Two proteins are in play: a target and a binder. The target is a carbohydrate-binding protein from Granulicella, and the sequence shown may be one domain of it.

Target: MRKILLGPDSRKTNEAATDWIDLCEQTTAEISSEDHLHPLEDALRLGTEGGWRASTPGPQQIRLKFNSPQHIRRIRLEFTETQVSRSQEFALFVTTAREPRREILRQQWSFSPSGSTTELEDYKVDLPGVTVIDLELDPGRHDAGVFASLQALLIG

The binder is a nanobody, a single antibody domain that binds mainly through three loops, CDR1, CDR2 and CDR3. Residues are numbered sequentially along each chain.

Starting binder: EVQLVESGGGTVQPGGSLRLSCEVSGTNFRILSAGWDRQAPGKQRELVATINDAGGTYYADSVKGRFAISRDKDKNTVYLEMNNLKPEDTAVYYCDVFLEDPSSGFLGWSWGQGTQVTVSS

Structure prediction before any mutation:
Amino acid sequence: MRKILLGPDSRKTNEAATDWIDLCEQTTAEISSEDHLHPLEDALRLGTEGGWRASTPGPQQIRLKFNSPQHIRRIRLEFTETQVSRSQEFALFVTTAREPRREILRQQWSFSPSGSTTELEDYKVDLPGVTVIDLELDPGRHDAGVFASLQALLIG
Amino acid sequence: EVQLVESGGGTVQPGGSLRLSCEVSGTNFRILSAGWDRQAPGKQRELVATINDAGGTYYADSVKGRFAISRDKDKNTVYLEMNNLKPEDTAVYYCDVFLEDPSSGFLGWSWGQGTQVTVSS
Repeated sequence: MRKILLGPDSRKTNEAATDWIDLCEQTTAEISSEDHLHPLEDALRLGTEGGWRASTPGPQQIRLKFNSPQHIRRIRLEFTETQVSRSQEFALFVTTAREPRREILRQQWSFSPSGSTTELEDYKVDLPGVTVIDLELDPGRHDAGVFASLQALLIG
Repeated sequence: EVQLVESGGGTVQPGGSLRLSCEVSGTNFRILSAGWDRQAPGKQRELVATINDAGGTYYADSVKGRFAISRDKDKNTVYLEMNNLKPEDTAVYYCDVFLEDPSSGFLGWSWGQGTQVTVSS
């Protein structure tokens, strides 16, 4: 009988915590815009602060093209908005060796400076052979000075 | 485990109509997204139509206005109504769904074996 002994802190496996793909190394990114003070890399690296922010109002696109097909088991997104009351909708699309580009998730969240300022989404998935991940963001308001944001996107 | 069974394929003359069905069965699942793609001989698989959980739809340009995707949530069945069929619509049509297990939040694909549609005189 084979047994795996879980350690005293078993709330999360080390495998899940340590298995994030290095997206900066493993992908080529195509983006609609970025604020130079908040480049995409600041959302893709573990432990980086600040996140990505758009430099143009309105809907945004972030496409990550993997250098080689990936088997993805976890997708984590974090969004933060502390300055304005607005919504943000995201839609996540995947392309695999088997499937053409396909929406898999869509969520909307409302932010306000005095209320909810952070949205955290953490999905357990089984997506073999992923070659592209697309993220579409709509900041809810298209006023000048209102921009889509992405605090973190981690894929493992 | 979830299974998809496609039906409704067959041979039809140009200008004809077919209705494809995809029945999803199994335990403890919620459909987040459903769709149809197709693969003709010697061609790449292409997305034909999708429907999301809120009922929003997408259609490839080649079928827009001729095909309609819908679903029956009570029967866990996804439909593709195909009208004014053309020889270039000849392909194996595949249903797929992206599913959530509500108890764990786990997400994954499930897909069918395909059903042949042939448009010929």

Every structure and every effect on binding here is computed, the effects coming from a structure prediction model's scoring of the interface; nothing was measured.

The site lies on target strands carrying V94, R102 to R106, Y123, K124 and L127, with loop residues R98 to R101, V125 and D126 around them. It mixes greasy patches (I104, L105, V125, L127) with charge: arginines at 98, 101, 102 and 106, acids at E99, E103 and D126. In the starting binder, CDR3 does most of the work. F98 and W109 cover I104 and L127, while L107 lies against L105, Y123 and V125 and pairs backbone to backbone with K124 and D126. D96 forms a salt bridge with target R102 but sits close to the like-charged E99. In CDR1, S33 hydrogen-bonds to R102 and to the backbone of E103.

Each variant below is compared with the running best, which at first is the starting binder. Pause after each substitution and guess the outcome.

**Variant 1: G35->Q, V97->I, G105->M**

Three substitutions come together. G35 in CDR1 and V97 in CDR3 each graze target R102, and G105 in CDR3 grazes K124. The target, as modelled, associates with this variant less readily than with the running best, which stays unchanged. The model finds no dependable placement for the new side chains, so there are no new contacts to read. All three are larger than the originals, and crowding is a plausible cause, though the trio can't be untangled.

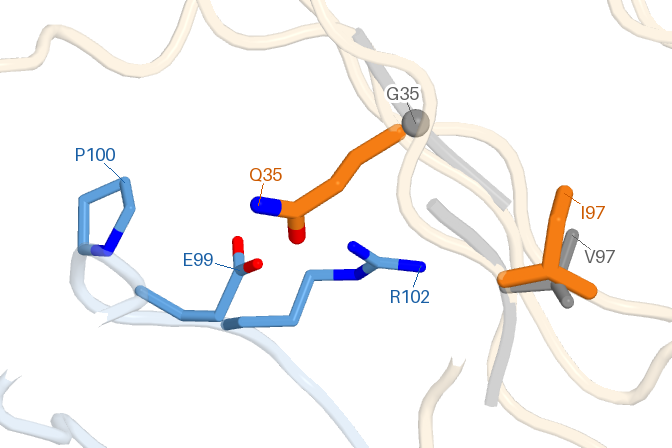
Close-up of G35->Q and V97->I laid onto the earlier design's pose, with the old side chains gray, the new ones orange, and target residues E99, P100 and R102 blue. In every panel, a dashed line is a polar contact in that particular model; the discussion ignores those that don't recur across predictions.

**Variant 2: F98->W**

F98, in CDR3, rests against I104 and L127 of the target. Tryptophan is also aromatic, but larger. By the model's reckoning, this variant is a weaker binder than the running best, which is kept. Its interface isn't predicted reliably enough to list contacts. Since greasiness and aromaticity are both retained, the extra size is the likelier problem.

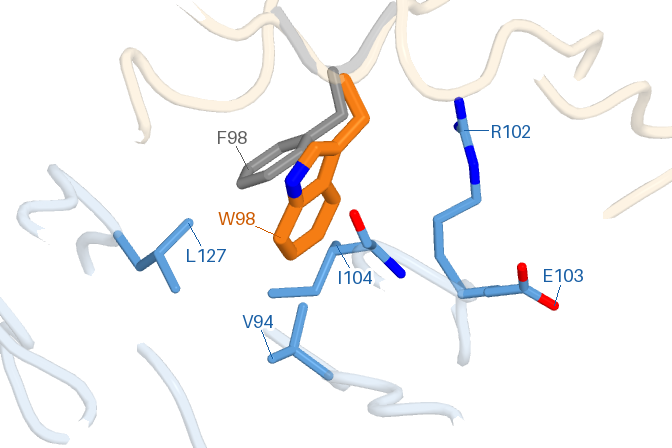
Close-up of F98->W laid onto the earlier design's pose, with target residues V94, R102, E103, I104 and L127.

**Variant 3: A34->E**

A34 is a small CDR1 residue that only brushes target R102. Glutamate is longer and negatively charged. The substitution is predicted to be detrimental to binding the target, relative to the running best, so A34 stays. Where the glutamate would settle is unclear. An acid near an arginine sounds attractive, so the loss suggests that bulk at this position costs more than the charge repays.

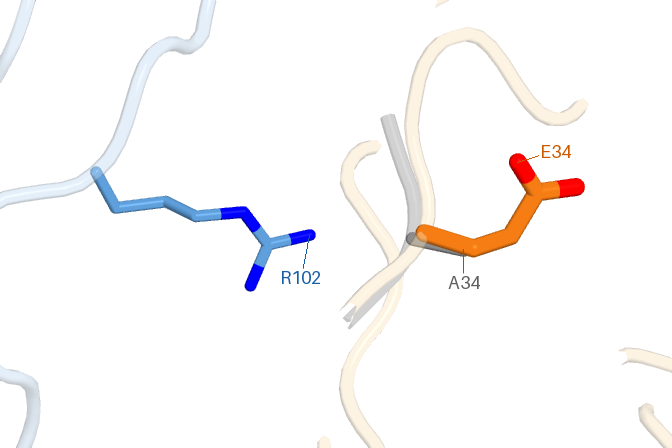
Close-up of A34->E laid onto the earlier design's pose, with target residue R102.

**Variant 4: L32->P**

L32, also in CDR1, makes light contact with the target's I104 and L105. Applied to the running best, L32->P is predicted to disfavor binding, and leucine is retained. No trustworthy contacts can be given for the proline. Proline is smaller than leucine and stiffens the backbone, so it may both reach the greasy patch less well and disturb the loop.

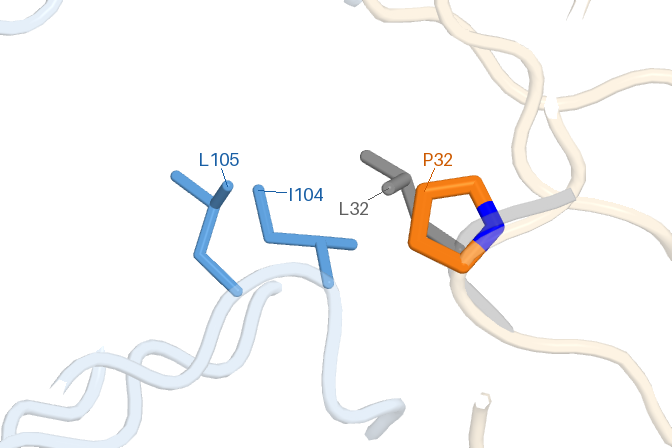
Close-up of L32->P laid onto the earlier design's pose, with target residues I104 and L105.

**Variant 5: G35->E**

Position 35 returns, this time alone. The glycine has slight contact with target R102 and no side chain to speak of. In the model's annotation, G35->E makes the binder bind the target worse, and the running best is unchanged. The glutamate's position is not predicted with confidence. As with glutamine in variant 1, a long side chain replaces almost nothing, so lack of room is a reasonable inference.

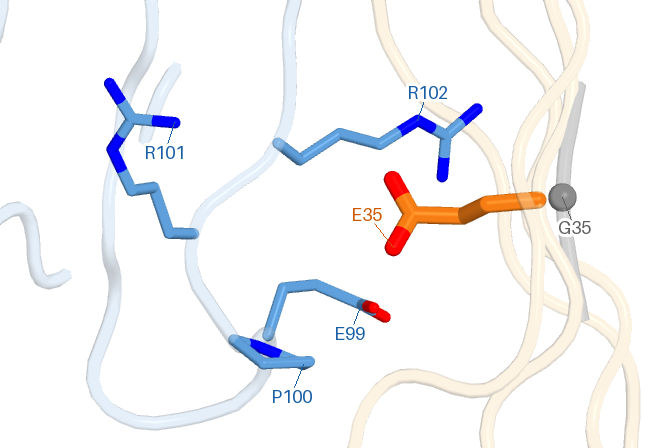
Close-up of G35->E laid onto the earlier design's pose, with target residues E99, P100, R101 and R102.

**Variant 6: N52->R, F98->Y**

N52, in CDR2, lies at the edge of contact with target E103 and R106; F98 covers I104 and L127. The target is predicted to associate less readily with this variant than with the running best, which carries on as before. The modelled interface is too uncertain to show what the new residues touch. Tyrosine would bring a polar hydroxyl to a greasy patch, and arginine would add bulk and a positive charge near R106. Either could contribute, and the pair doesn't say which does.

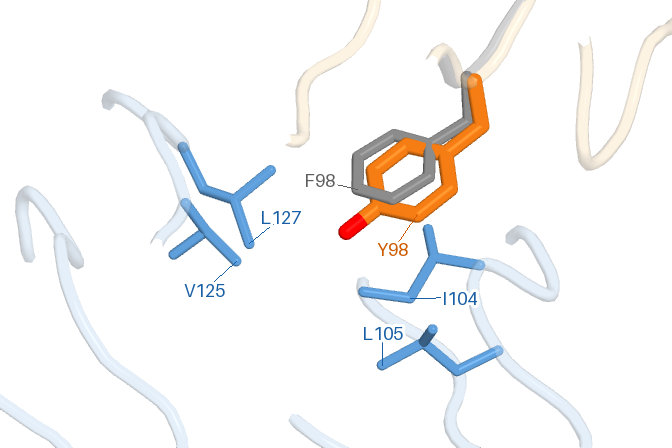
Close-up of F98->Y laid onto the earlier design's pose, with target residues I104, L105, V125 and L127.

**Variant 7: S33->I, W109->F**

S33 supplies the CDR1 hydrogen bonds to R102 and to the backbone of E103. W109, in CDR3, lies against R102, I104 and L127. By the model's reckoning, the variant is a weaker binder than the running best, so both original residues remain. No new contacts can be assigned. Isoleucine's side chain cannot hydrogen-bond, which offers one likely reason; the share due to W109->F is unknown.

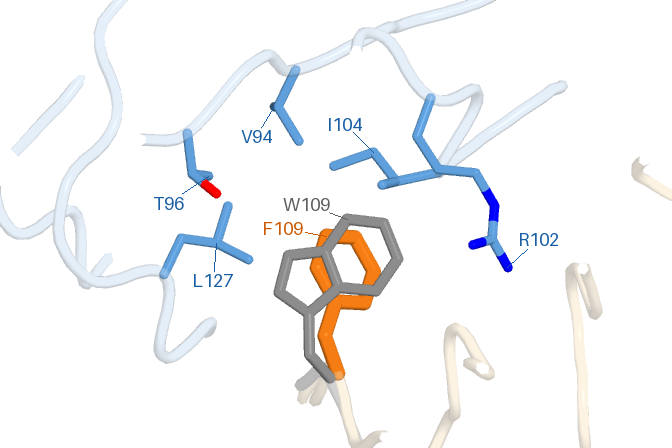
Close-up of W109->F laid onto the earlier design's pose, with target residues V94, T96, R102, I104 and L127.

**Variant 8: T50->I**

T50, in CDR2, sits against target R102. Isoleucine is slightly larger and wholly greasy. The substitution is likely detrimental to binding the target, the model predicts, and T50 is kept. The isoleucine has no reliably modelled contacts. Threonine's hydroxyl may simply suit the neighborhood of a charged arginine better than a purely greasy side chain does.

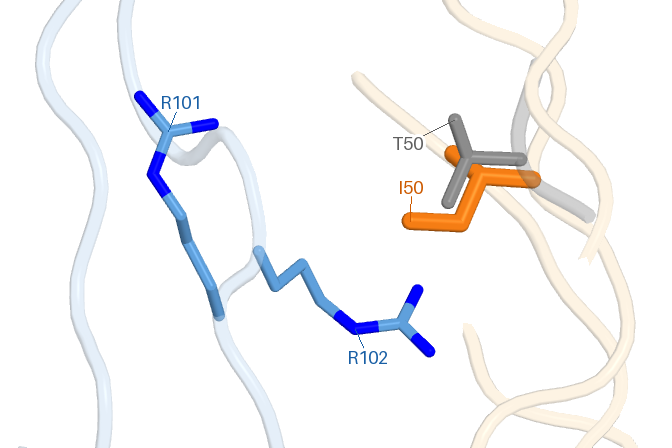
Close-up of T50->I, with target residues R101 and R102.

**Variant 9: G108->Y**

G108, in CDR3, has only marginal contact with target D126. Applied to the running best, G108->Y is predicted to favor binding. The variant becomes the running best, and Y108 is carried forward. Yet Y108 itself still has only marginal contact with D126. The one gain is elsewhere, where the binder's W111 now lies against E99. These contacts don't really explain the improvement.

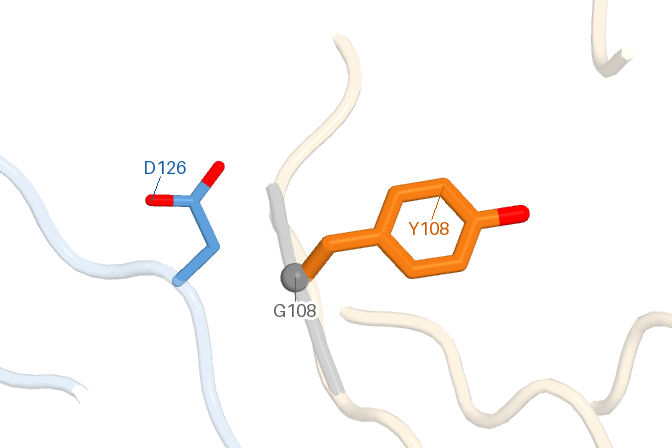
Close-up of G108->Y, with target residue D126.

**Variant 10: N52->Y**

N52 is tried alone, on the binder that now carries Y108. It still only skims E103 and R106. In the model's annotation, N52->Y makes it bind the target far worse, so asparagine stays. The prediction gives no dependable location for the tyrosine. Arginine at this position, in variant 6, was also much larger than asparagine, so limited space is a fair guess.

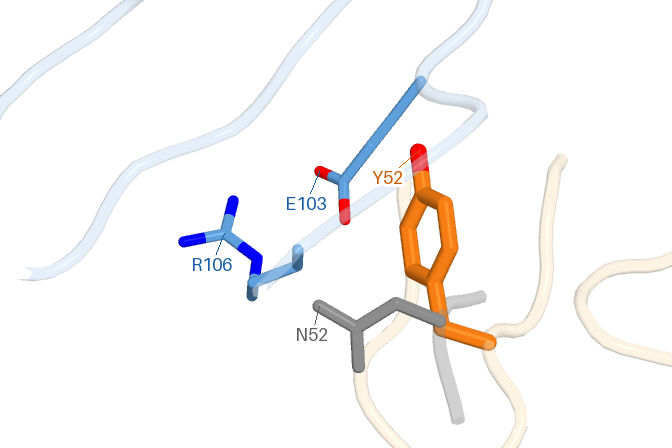
Close-up of N52->Y, with target residues E103 and R106.

**Variant 11: D96->Y**

D96, in CDR3, has a mixed role: a salt bridge with target R102, but a like charge close to E99. Tyrosine gives up both. The target is predicted to associate far more readily with this variant than with the running best, and Y96 is carried forward alongside Y108. Y96 lies against R102, joined there by the binder's L47 and W111, while F98 adds contact with L105. In exchange, R45's salt bridge and W111's hydrogen bond to E99 disappear, as does the close approach of D37 to that acid. A likely reason is that an aromatic ring can rest on an arginine without bringing a negative charge near E99.

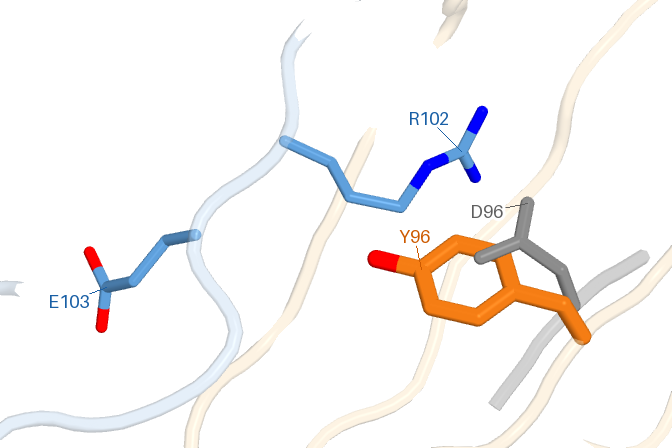
Close-up of D96->Y, with target residues R102 and E103.

**Variant 12: Y96->D, F98->L, Y108->L**

This variant restores aspartate at 96 and swaps two more aromatics for leucine. Y96 covers R102, F98 covers I104, L105 and L127, and Y108 grazes D126. By the model's reckoning, it is a far weaker binder than the running best, which is retained. No contacts can be stated with confidence. Undoing D96->Y probably accounts for part of the loss, given variant 11, but the shares of the two leucines can't be separated.

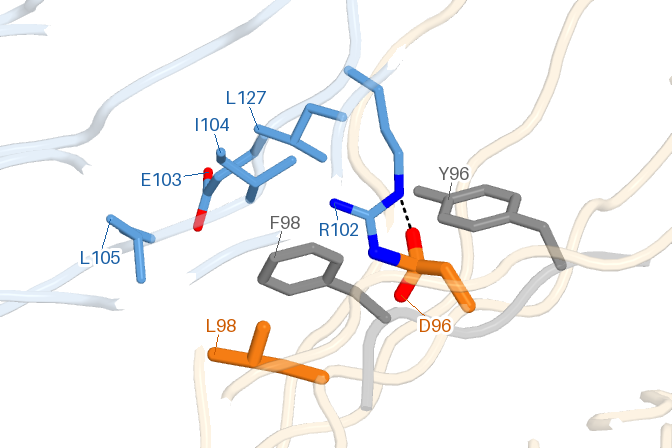
Close-up of Y96->D and F98->L, with target residues R102, E103, I104, L105 and L127.

**Variant 13: F98->S**

Here F98, still against I104, L105 and L127, is replaced alone by a small polar residue. The substitution is predicted to be strongly detrimental to binding the target, relative to the running best, so phenylalanine stays. The serine's surroundings remain unresolved. Serine is too small and too polar to replace the greasy surface that phenylalanine offers this patch, which probably explains the size of the drop.

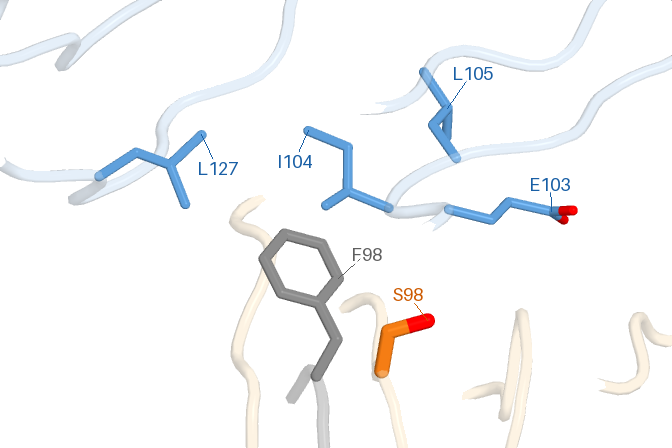
Close-up of F98->S, with target residues E103, I104, L105 and L127.

**Variant 14: F106->G, L107->D**

F106 lies against K124, V125 and D126 of the target. L107 touches L105, Y123 and V125, and its backbone pairs with K124 and D126. Applied to the running best, the two substitutions are predicted to disfavor binding strongly, and neither is kept. The model offers no firm interface for them. Together they strip away two greasy side chains and add a negative charge near D126, a plausible cause that can't be divided between the positions.

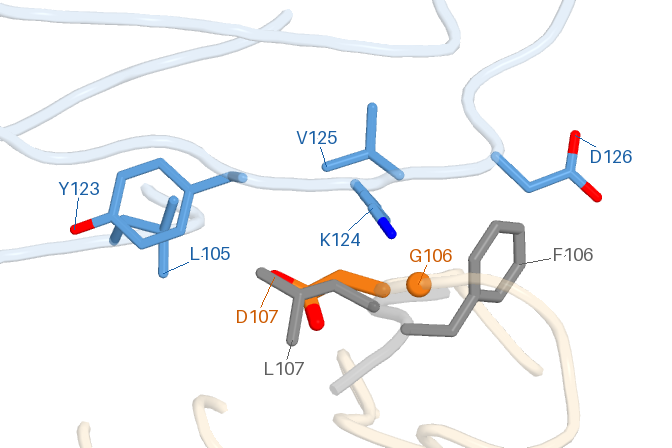
Close-up of F106->G and L107->D laid onto the earlier design's pose, with target residues L105, Y123, K124, V125 and D126.

**Variant 15: L107->Y, W109->F**

L107 has the contacts just described. W109 lies against T96, R102, I104 and L127. In the model's annotation, this pair makes the binder bind the target better, so Y107 and F109 join Y96 and Y108 in the running best. Y107 keeps every contact of the leucine, including the backbone pairing. F109 trades T96 for V94 and holds the rest. In CDR1, L32 now rests on L105, and S33 bonds to the backbone of E103. Perhaps the smaller ring at 109 eases the fit, but the pair leaves that open.

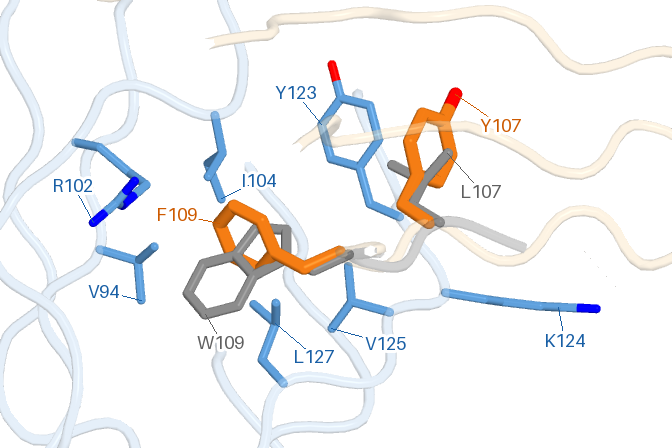
Close-up of L107->Y and W109->F, with target residues V94, R102, I104, Y123, K124, V125 and L127.

**Variant 16: G56->R, F106->T, Y107->L**

G56, in CDR2, has no steady contact with the target. F106 lies against K124 and V125, and Y107 is returned to leucine. The target is predicted to associate more readily with this variant than with the running best, so all three substitutions are carried forward. L107 keeps the contacts and backbone pairing, T106 touches V125 and D126, and R56 lies along R106 despite the like charge. The newly gained L32 and S33 contacts vanish again. Threonine's smaller, more polar side chain may suit the edge near D126, but no single substitution can claim the gain.

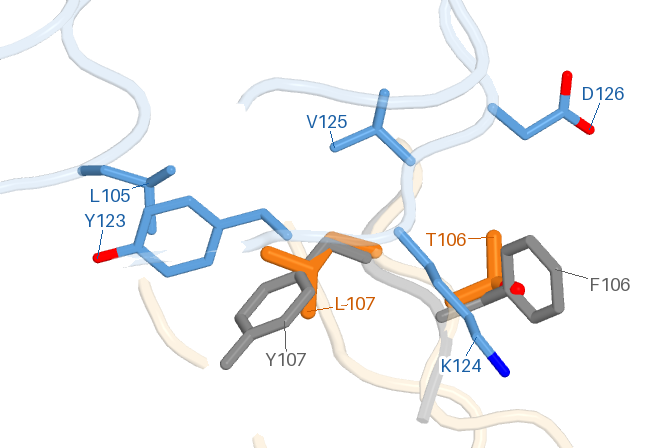
Close-up of F106->T and Y107->L, with target residues L105, Y123, K124, V125 and D126.

**Variant 17: F109->L**

F109 covers V94, R102, I104 and L127. Leucine is greasy too, but not aromatic. By the model's reckoning, this variant is about as good a binder as the running best, and F109 is retained. L109 reaches only R102 and L127, while N52's hydrogen bond to E103 and L107's contact with L105 are lost. The thinner contacts don't explain the level result, though it hints that a greasy side chain matters more here than an aromatic one.

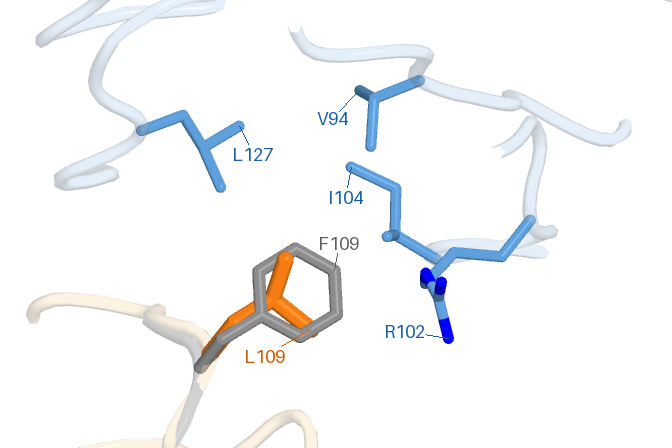
Close-up of F109->L, with target residues V94, R102, I104 and L127.

**The final design**

The overall best is the binder from variant 16. It differs from the start by G56->R, D96->Y, F106->T, G108->Y and W109->F, and is predicted to bind far better than the start.

Final binder: EVQLVESGGGTVQPGGSLRLSCEVSGTNFRILSAGWDRQAPGKQRELVATINDAGRTYYADSVKGRFAISRDKDKNTVYLEMNNLKPEDTAVYYCYVFLEDPSSGTLYFSWGQGTQVTVSS

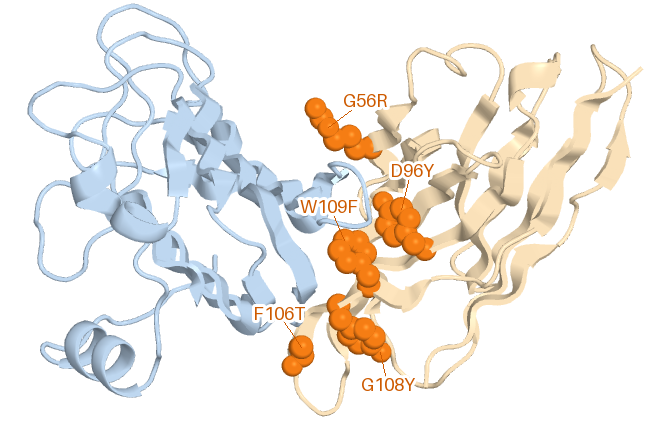
The whole final complex, with the target pale blue, the binder pale orange, and the side chains that differ from the start shown as orange spheres.

**What this target wants from a binder**

The predictions favor a CDR3 that covers the greasy strand residues and lays an aromatic ring on R102. Position 98 wants phenylalanine: tryptophan and serine both lose when tried alone, and tyrosine and leucine lose in company. Position 96 wants tyrosine rather than aspartate, the clearest single gain. Position 107 wants a side chain that can lie against L105, Y123 and V125 while its backbone pairs with K124 and D126. Leucine and tyrosine both manage this, and their ranking is unsettled. Position 109 accepts phenylalanine or leucine about equally; whether phenylalanine beats tryptophan is uncertain, since that swap was only tried in company.

Around this core, tyrosine at 108 helps for reasons the contacts leave unclear. Threonine at 106 and arginine at 56 belong to a winning combination, but neither is proven alone. In the final model, D37 forms a salt bridge with R102, and L47 and W111 also cover that arginine; none of these three was varied.

What to avoid is mostly bulk in tight places. The predictions favor keeping glycine at 35, alanine at 34 and asparagine at 52, along with leucine at 32 and threonine at 50. They also caution against assuming that an acid near R102 will help: glutamate at 34 or 35 loses, and aspartate at 96 sits too close to E99.